# A nanobody on the helices of OLC1v1001544C1

Let's begin with the surface our binder is to cover. It is a largely helical patch of OLC1v1001544C1, from Oldenlandia corymbosa var. corymbosa, with a mix of nonpolar and charged side chains and a stretch of loop.

Here is the target: MSTPEKIQEKIAMEIYFAKKLRKEIQRVKELQRKNDEKEALILIGEMEAGIIKAQDLDLRQTELTRAFVKNMLKSLEDHKKQEENKEGVQSNAVPAQGNEDGN

And here is the starting nanobody: QVQLVESGGGLVQAGDSLRLSCAASGRTSGILAMGWFRQAPGKERERVASIVPALDFTDYADSVKGRFTISRDNAKRTLYLQMNTLKPEDTAVYYCAASDRDRRDYWGQGTQVTVSS

This is the structural model for those sequences.
């Protein structure tokens, strides 16, 4: 095998390992997101129960709980969009039912 | 199980104010976040305002900042949206929504707000 072909194989192997490492990083980030979600739920529950106050949170805890809420509200909107898209997914030939209001 | 019922919509003129209400019933103690969303005919639904009472956190869409105020009366389990300086582009069906600790979402049926010029 020529020297240029050996270089190309090394580059391909480096790309392969970089992709594999990126997938592992994504798995770790997903686990961290789930742990952050659990911590946010605990903090919010303690605030609802009056055990702690929002002003008792440090900066990390504040950002973590606010990020959780923003993601919750975004997921809520995305879920509603998916349900609306399901109603129009087949592009039912009759969704423009201008006469349904004959009542 | 949580049920949300909006009220207070109607036809108003540009510049008017209107207050929407959302009555929550059922197991409301598990609700973490609430918000108002709106959808004009033929457009995608957009978030208007959100509130997380435990965090004393509110957030607004840029298009309504300074004009709309979200608030909650915990004793009556009611969410409000005070809409001031209404514009024709605020015309939409407004929905109350909530998320609980288990990430279950709840939606009201919506109330129509129409702002004429």
């Amino acid at each position: 095998m020529s020297t240029p072909e050996k270089i190309q194989e090394k580059i391909a192997m480096e790309i392969y390992f970089a992709k594999k490492l990126r997938k592992e990083i994504q798995r770790v980030k997903e686990l961290q997101r789930k742990n952050d979600e659990k911590e946010a739920l605990i903090l919010i529950g303690e605030m609802e129960a009056g055990i702690i106050k929002a002003q008792d949170l440090d900066l990390r805890q504040t950002e973590l709980t606010r990020a959780f809420v923003k993601n919750m509200l975004k997921s809520l909107e995305d879920h509603k969009k998916q349900e609306e898209n399901k109603e129009g997914v087949q592009s039912n030939a009759v969704p423009a039912q201008g006469n349904e209001d004959g009542n | 199980q949580v049920q949300l019922v909006e009220s207070g919509g109607g036809l108003v003129q540009a510049g008017d104010s209107l207050r929407l209400s959302c009555a929550a019933s059922g197991r409301t103690s598990g609700i973490l976040a609430m918000g108002w969303f709106r959808q004009a005919p033929g457009k995608e639904r957009e978030r208007v305002a959100s509130i997380v009472p435990a965090l004393d956190f509110t957030d607004y869409a840029d298009s309504v900042k300074g004009r709309f105020t979200i608030s909650r009366d915990n004793a009556k389990r009611t969410l409000y949206l005070q809409m001031n300086t209404l514009k024709p582009e605020d015309t939409a069906v407004y929905y109350c929504a909530a998320s609980d600790r288990d990430r279950r979402d709840y939606w009201g049926q919506g109330t129509q707000v129409t702002v004429s010029s």

Numbering runs sequentially along each chain, without an antibody scheme. Every structure and outcome here expresses how a prediction sees the interface; nothing is measured at the bench. Each mutant is made from the current lead and compared with it. Replacements are always in the binder, in its loops CDR1, CDR2 and CDR3.

## 1. F57W, S99L and R101M

We start with F57W in CDR2, plus S99L and R101M in CDR3, and the ranking hardly moves. The starting nanobody has no reliable placement on the target, and neither does this greasier mutant, so there are no contacts to compare. We keep the starting sequence.

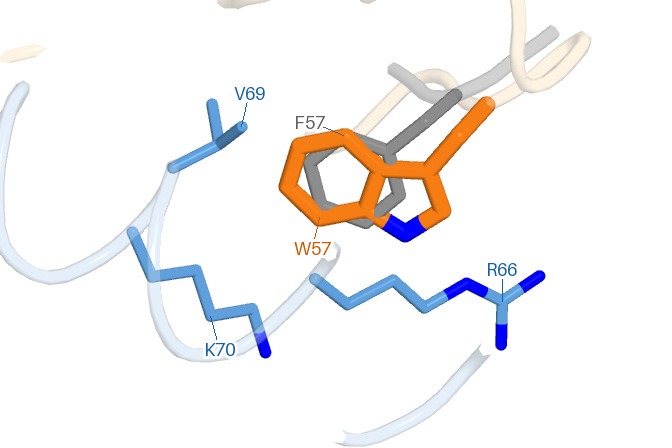
F57W with target R66, V69 and K70, the old side chain in gray, the new one in orange and target residues in blue. These views use one predicted model apiece and draw its polar contacts as dashes; the discussion ignores those that don't recur across predictions.

## 2. L32W

L32W, in CDR1, is predicted to impair binding. Tryptophan is much bulkier than leucine, but with neither version settling on the target, contacts cannot tell us why it does worse. Leucine stays.

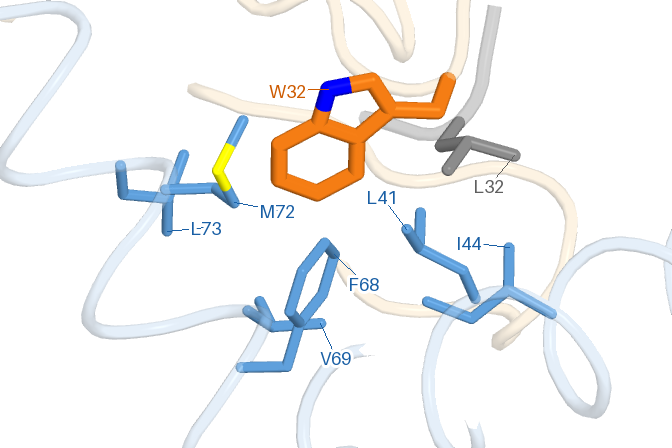
L32W with target residues including I44, F68 and M72.

## 3. D105P

With D105P in CDR3, the calculation is essentially indifferent. A defined pose does appear, with the proline resting against target L76 and H79. That places a nonpolar ring on a helix of the target, but the mutant is not carried forward.

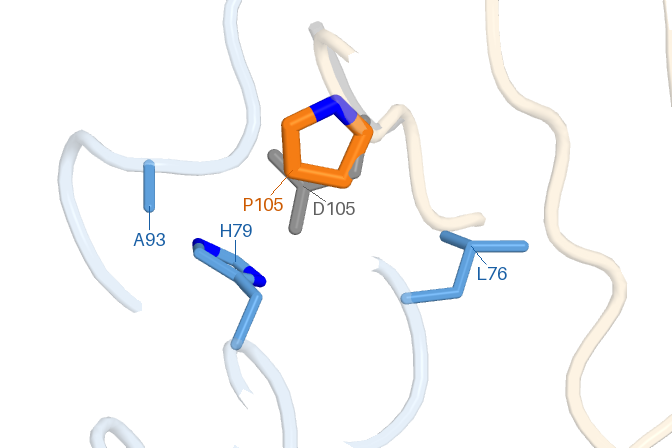
D105P near target L76, H79 and A93, with the old binder laid onto the new pose.

## 4. A54V

A54V in CDR2 brings a predicted gain. Where the alanine version has no dependable pose, the valine lies against target M47 and E48. Its extra methyl groups plausibly reach the methionine and the nonpolar stem of the glutamate, giving the loop a foothold. This becomes the current lead.

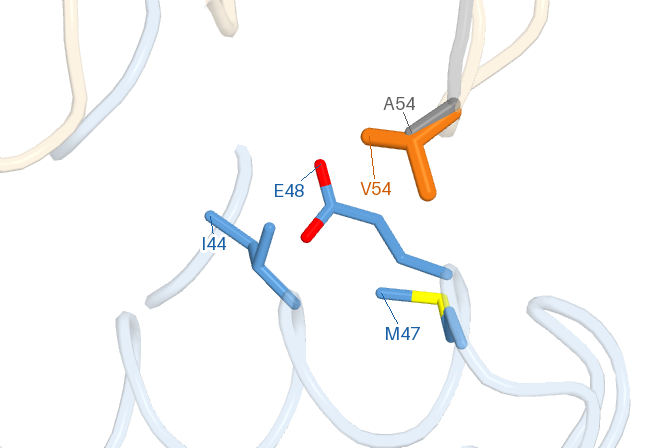
A54V near target I44, M47 and E48, with the old binder laid onto the new pose.

## 5. R27Y, S29R and D105E

Combining R27Y and S29R in CDR1 with D105E in CDR3 leaves the ranking about level. Position 27 makes no consistent contact either way, and position 29 loses its faint touch on target E48. In a shifted pose, binder E105 retains the aspartate's packing against target L76, adds H79, and hydrogen bonds to S75, H79 and the L76 backbone. These additions bring no net advantage, so the lead stands.

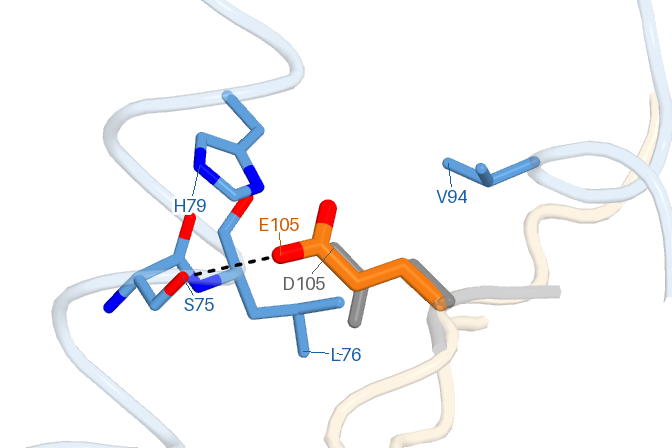
D105E with target S75, L76, H79 and V94.

## 6. L32F

L32F on its own ranks worse. In the current lead, this CDR1 leucine sits against target I44 and M72; with phenylalanine, the binder can no longer be placed with confidence. Perhaps the rigid ring fits poorly among the neighbors this lead provides. The replacement is dropped.

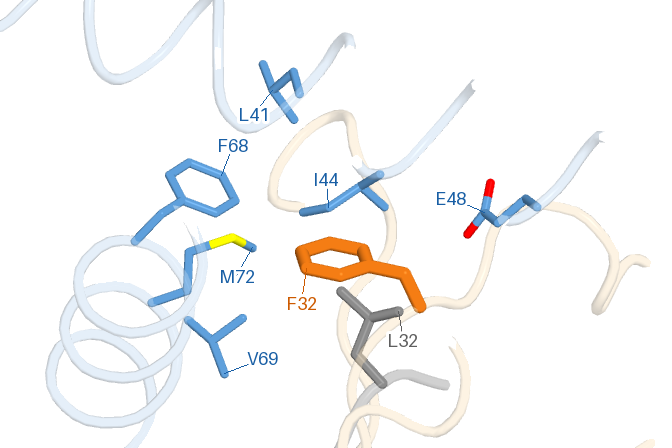
L32F with target residues including L41, I44, F68 and M72.

## 7. S50W

The calculation favors S50W in CDR2. Serine and tryptophan both contact target L73, but the indole offers that leucine a much broader nonpolar face, which may explain the result. The pose moves, and binder A33 and R103 give up their packing against target L73 and M72, respectively. W50 joins V54 in the current lead.

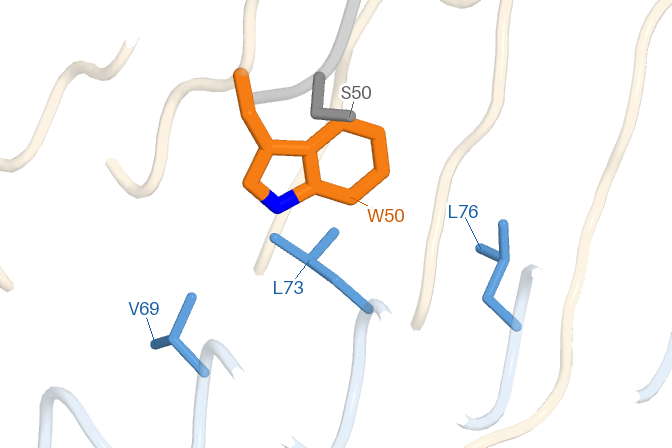
S50W with target V69, L73 and L76.

## 8. L55I

L55I, also in CDR2, makes no appreciable difference to the ranking. Isoleucine keeps the leucine's contacts with target M47 and T65 and adds V69, while binder W50 reaches target L76. The site seems to accept either branching pattern, and we continue with leucine.

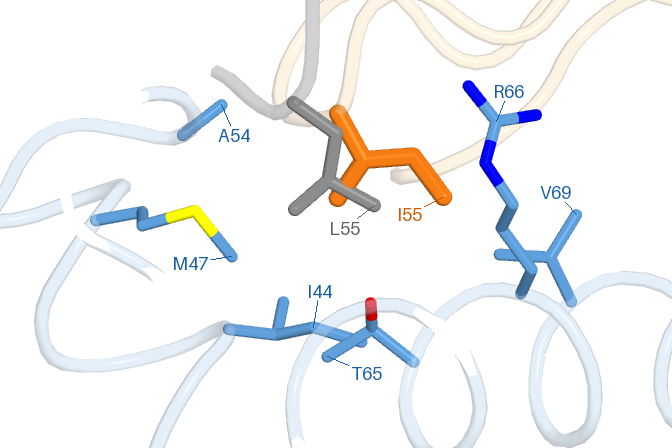
L55I with target residues including M47, T65 and V69.

## 9. V52P and R101Y

Pairing V52P in CDR2 with R101Y in CDR3 produces a large predicted loss. In the lead, binder V52 leans on target V69, and binder R101 forms a salt bridge with target E48. The mutant has no trustworthy pose. Proline may distort the loop, and tyrosine cannot supply the positive charge, but we cannot separate those effects. Neither is kept.

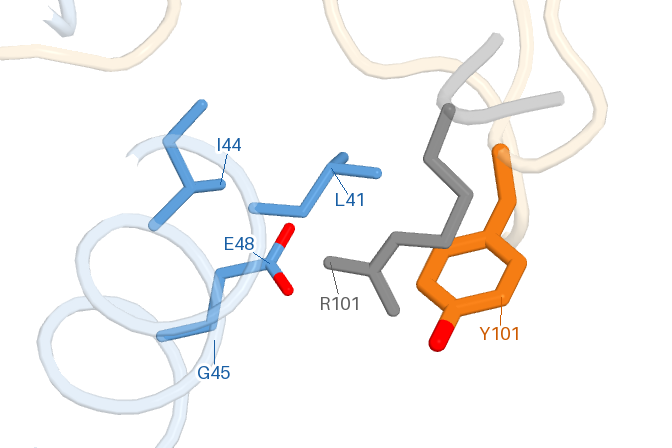
R101Y near target L41, I44, G45 and E48, with the mutant laid onto the earlier design's pose.

## 10. V54Y

V54Y ranks far worse. The valine's fit against target M47 and E48 gives way to an uncertain placement of the whole binder. Since valine also outranks alanine here, a reasonable inference is that this spot suits a compact nonpolar group, with alanine too small and tyrosine too large. We hold on to valine.

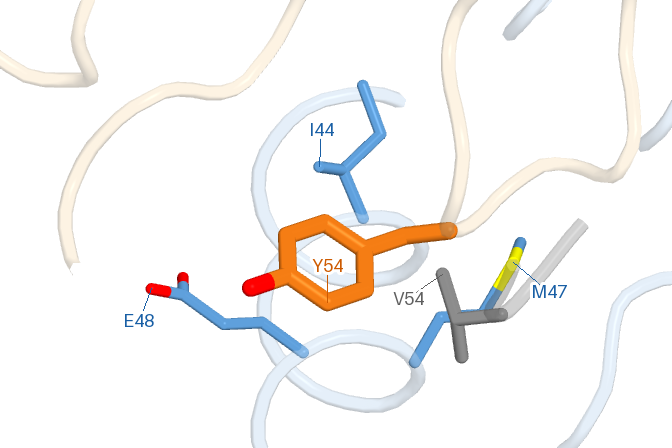
V54Y with target I44, M47 and E48.

## 11. S99R, R103M and D105H

The CDR3 replacements S99R, R103M and D105H are strongly disfavored as a set. In the lead, binder S99 touches target M72, and binder R103 pairs with target E37 while lying against N71. Binder D105 contacts target L76 and hydrogen bonds to H79. No reliable pose survives the change. A charge beside methionine or the missing salt bridge could contribute, though neither is tested alone. The lead is unchanged.

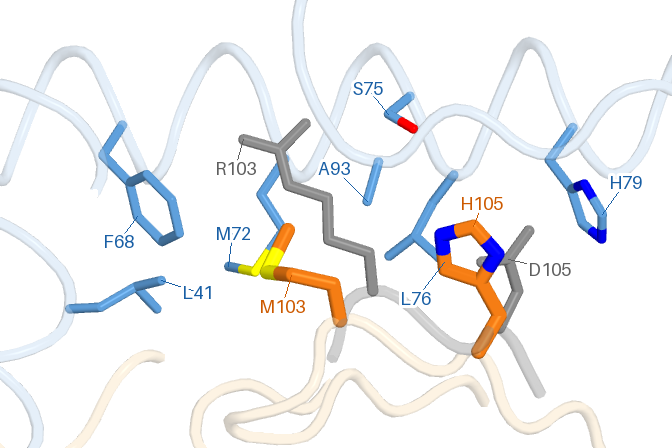
R103M and D105H with target residues including L41, F68, L76 and H79.

## 12. L32R, W50L and F57H

L32R in CDR1, with W50L and F57H in CDR2, is predicted to impair binding severely. Beforehand, binder L32 and W50 meet target I44 and L73, respectively, and binder F57 only grazes target R66. Afterward, the binder has no clear position. Putting a charge on a nonpolar patch while shrinking the tryptophan is a plausible cause, but the blame cannot be divided. All three are discarded.

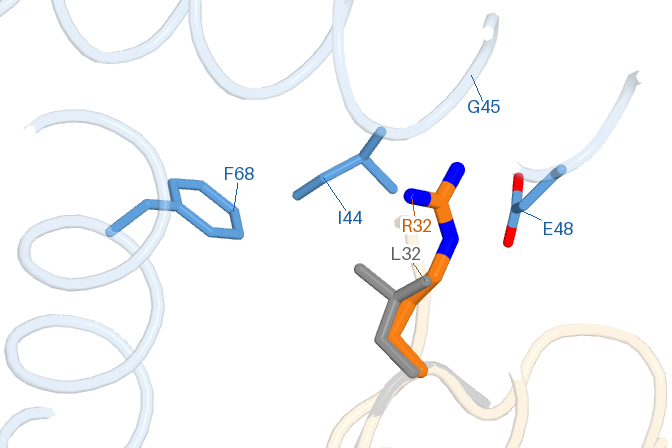
L32R near target I44, G45, E48 and F68, with the mutant laid onto the earlier design's pose.

## 13. A33N, S99Y and R101A

For A33N in CDR1 with S99Y and R101A in CDR3, the predicted loss is large. Target M72 is brushed by the lead's A33 and contacted by its S99, while binder R101 bridges to target E48. This mutant alters both neighbors of the methionine and removes the charge pair. It yields no convincing pose, so the cause stays open, and we keep the lead.

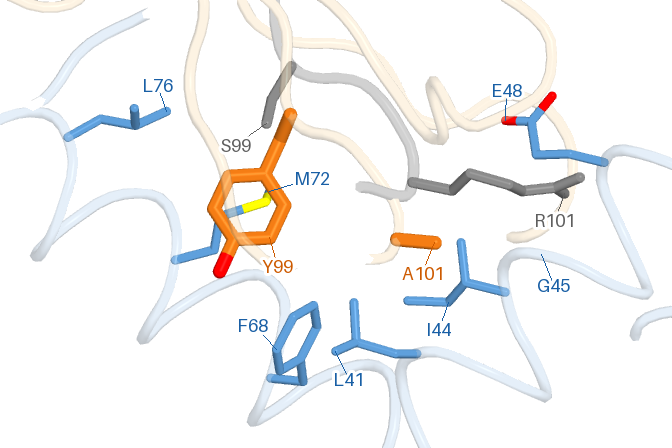
R101A and S99Y with target residues including I44, E48, F68 and M72.

## 14. L32I, F57Y and R101T

A mutant carrying L32I, F57Y and R101T, one in each loop, ranks worse. Binder I32 keeps target I44 and adds M72, and binder Y57 trades a glancing contact with target R66 for packing against V69. Binder T101, however, only skims target L41, and the salt bridge to E48 is gone.

As the pose shifts, binder W50 gains target L76 and binder R103 gains target F68. Meanwhile, binder R45 loses its salt bridge to target E84, binder A97 leaves target L76, and binder D105 loses its hydrogen bond to target H79. The lost polar contacts may outweigh the new packing. We set this mutant aside.

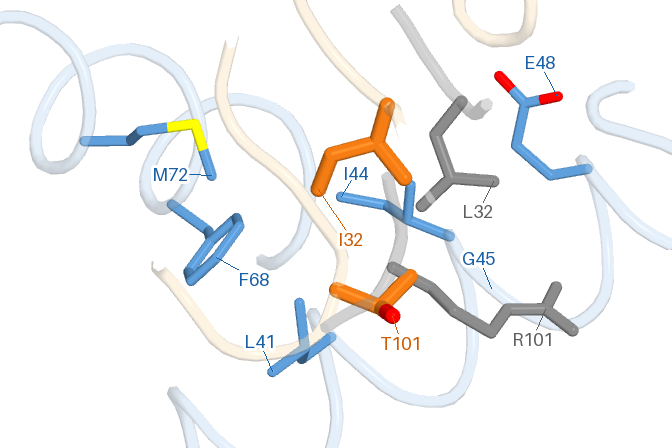
L32I and R101T with target residues including L41, I44, E48 and M72.

## 15. L32F, S99Y and D105Q

Together, L32F in CDR1 and S99Y and D105Q in CDR3 are predicted to improve binding. In a shifted pose, position 32 extends from target I44 to L41, F68 and M72 as well, and position 99 adds target F68 and L76 to M72. Binder Q105 still lies against target L76 and H79, but hydrogen bonds to the side chain and backbone of S75 in place of H79. Elsewhere, binder A33 and W50 settle against target M72, and target L76 gains binder W50 while losing A97.

Notice that L32F is disfavored alone in mutant 6, and S99Y belongs to the disfavored mutant 13. The rings may need each other, W50 or Q105 to fit this nonpolar face, so none gets sole credit. All three replacements enter the current lead.

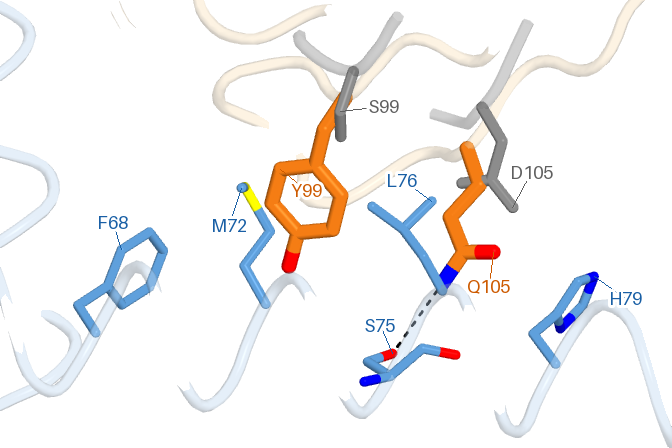
D105Q and S99Y with target F68, M72, S75, L76 and H79.

## 16. R101L and R103T

R101L and R103T, both in CDR3, give a predicted gain. The arginines' salt bridges to target E48 and E37, respectively, disappear. Binder L101 now rests on target I44 and G45, binder T103 keeps the contact with target L41, and binder F32 picks up target E48. Glycine leaves room on a helix that leucine may fill well, and exposed salt bridges often contribute little because water competes for them. The credit belongs to the pair, and both are kept.

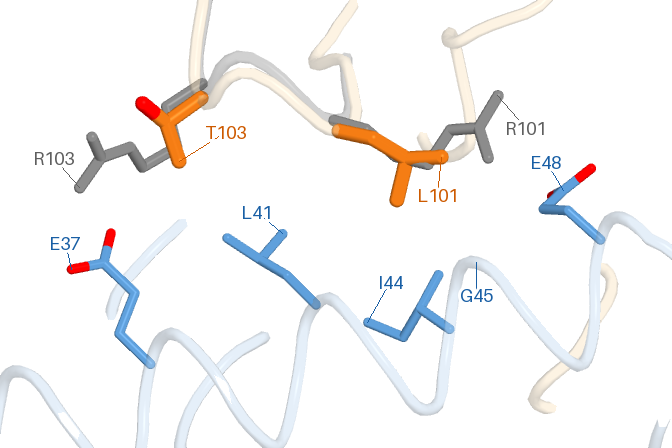
R101L and R103T with target E37, L41, I44, G45 and E48.

## What this target wants

The best design is mutant 16, carrying L32F, S50W, A54V, S99Y, R101L, R103T and D105Q. It ranks far better than the start, although confidence in its predicted interface is only moderate.

Here is its sequence: QVQLVESGGGLVQAGDSLRLSCAASGRTSGIFAMGWFRQAPGKERERVAWIVPVLDFTDYADSVKGRFTISRDNAKRTLYLQMNTLKPEDTAVYYCAAYDLDTRQYWGQGTQVTVSS

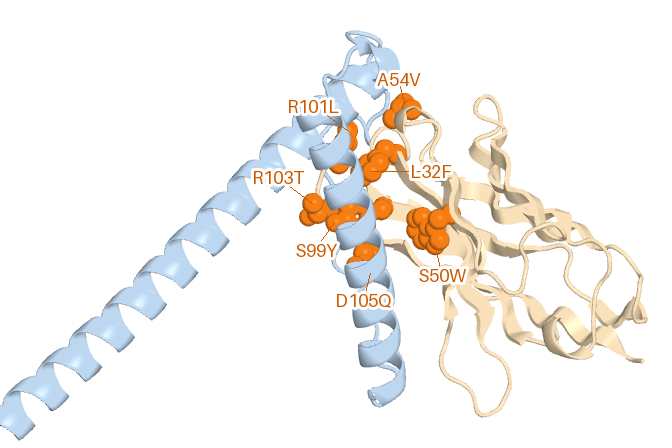
The whole final complex, with the target in pale blue, the binder in pale orange and side chains that differ from the start as orange spheres.

The predictions favor broad nonpolar coverage of the helices. At the center, aromatic binder residues F32, W50 and Y99 share target M72 and between them cover I44, F68, L73 and L76. Around them go smaller side chains: binder V54 against target M47 and E48, leucine or isoleucine at 55 against target M47 and T65, and binder L101 and T103 along target L41, I44 and G45.

Polar partners complete the modelled interface. Binder Q105 hydrogen bonds to target S75, while the unchanged framework residues Q39, R47 and W107 pair with target E84, E77 and H79, respectively.

As for what to avoid, the calculation disfavors tyrosine at 54 and, in the starting design, tryptophan at 32. Proline at 52, arginine at 32 or 99, and leucine at 50 are suspect, though each appears only in combination. Finally, the predictions favor judging a side chain together with its neighbors: added contacts need not improve the ranking, a salt bridge can be dispensable, and a ring disfavored in one setting can belong in another.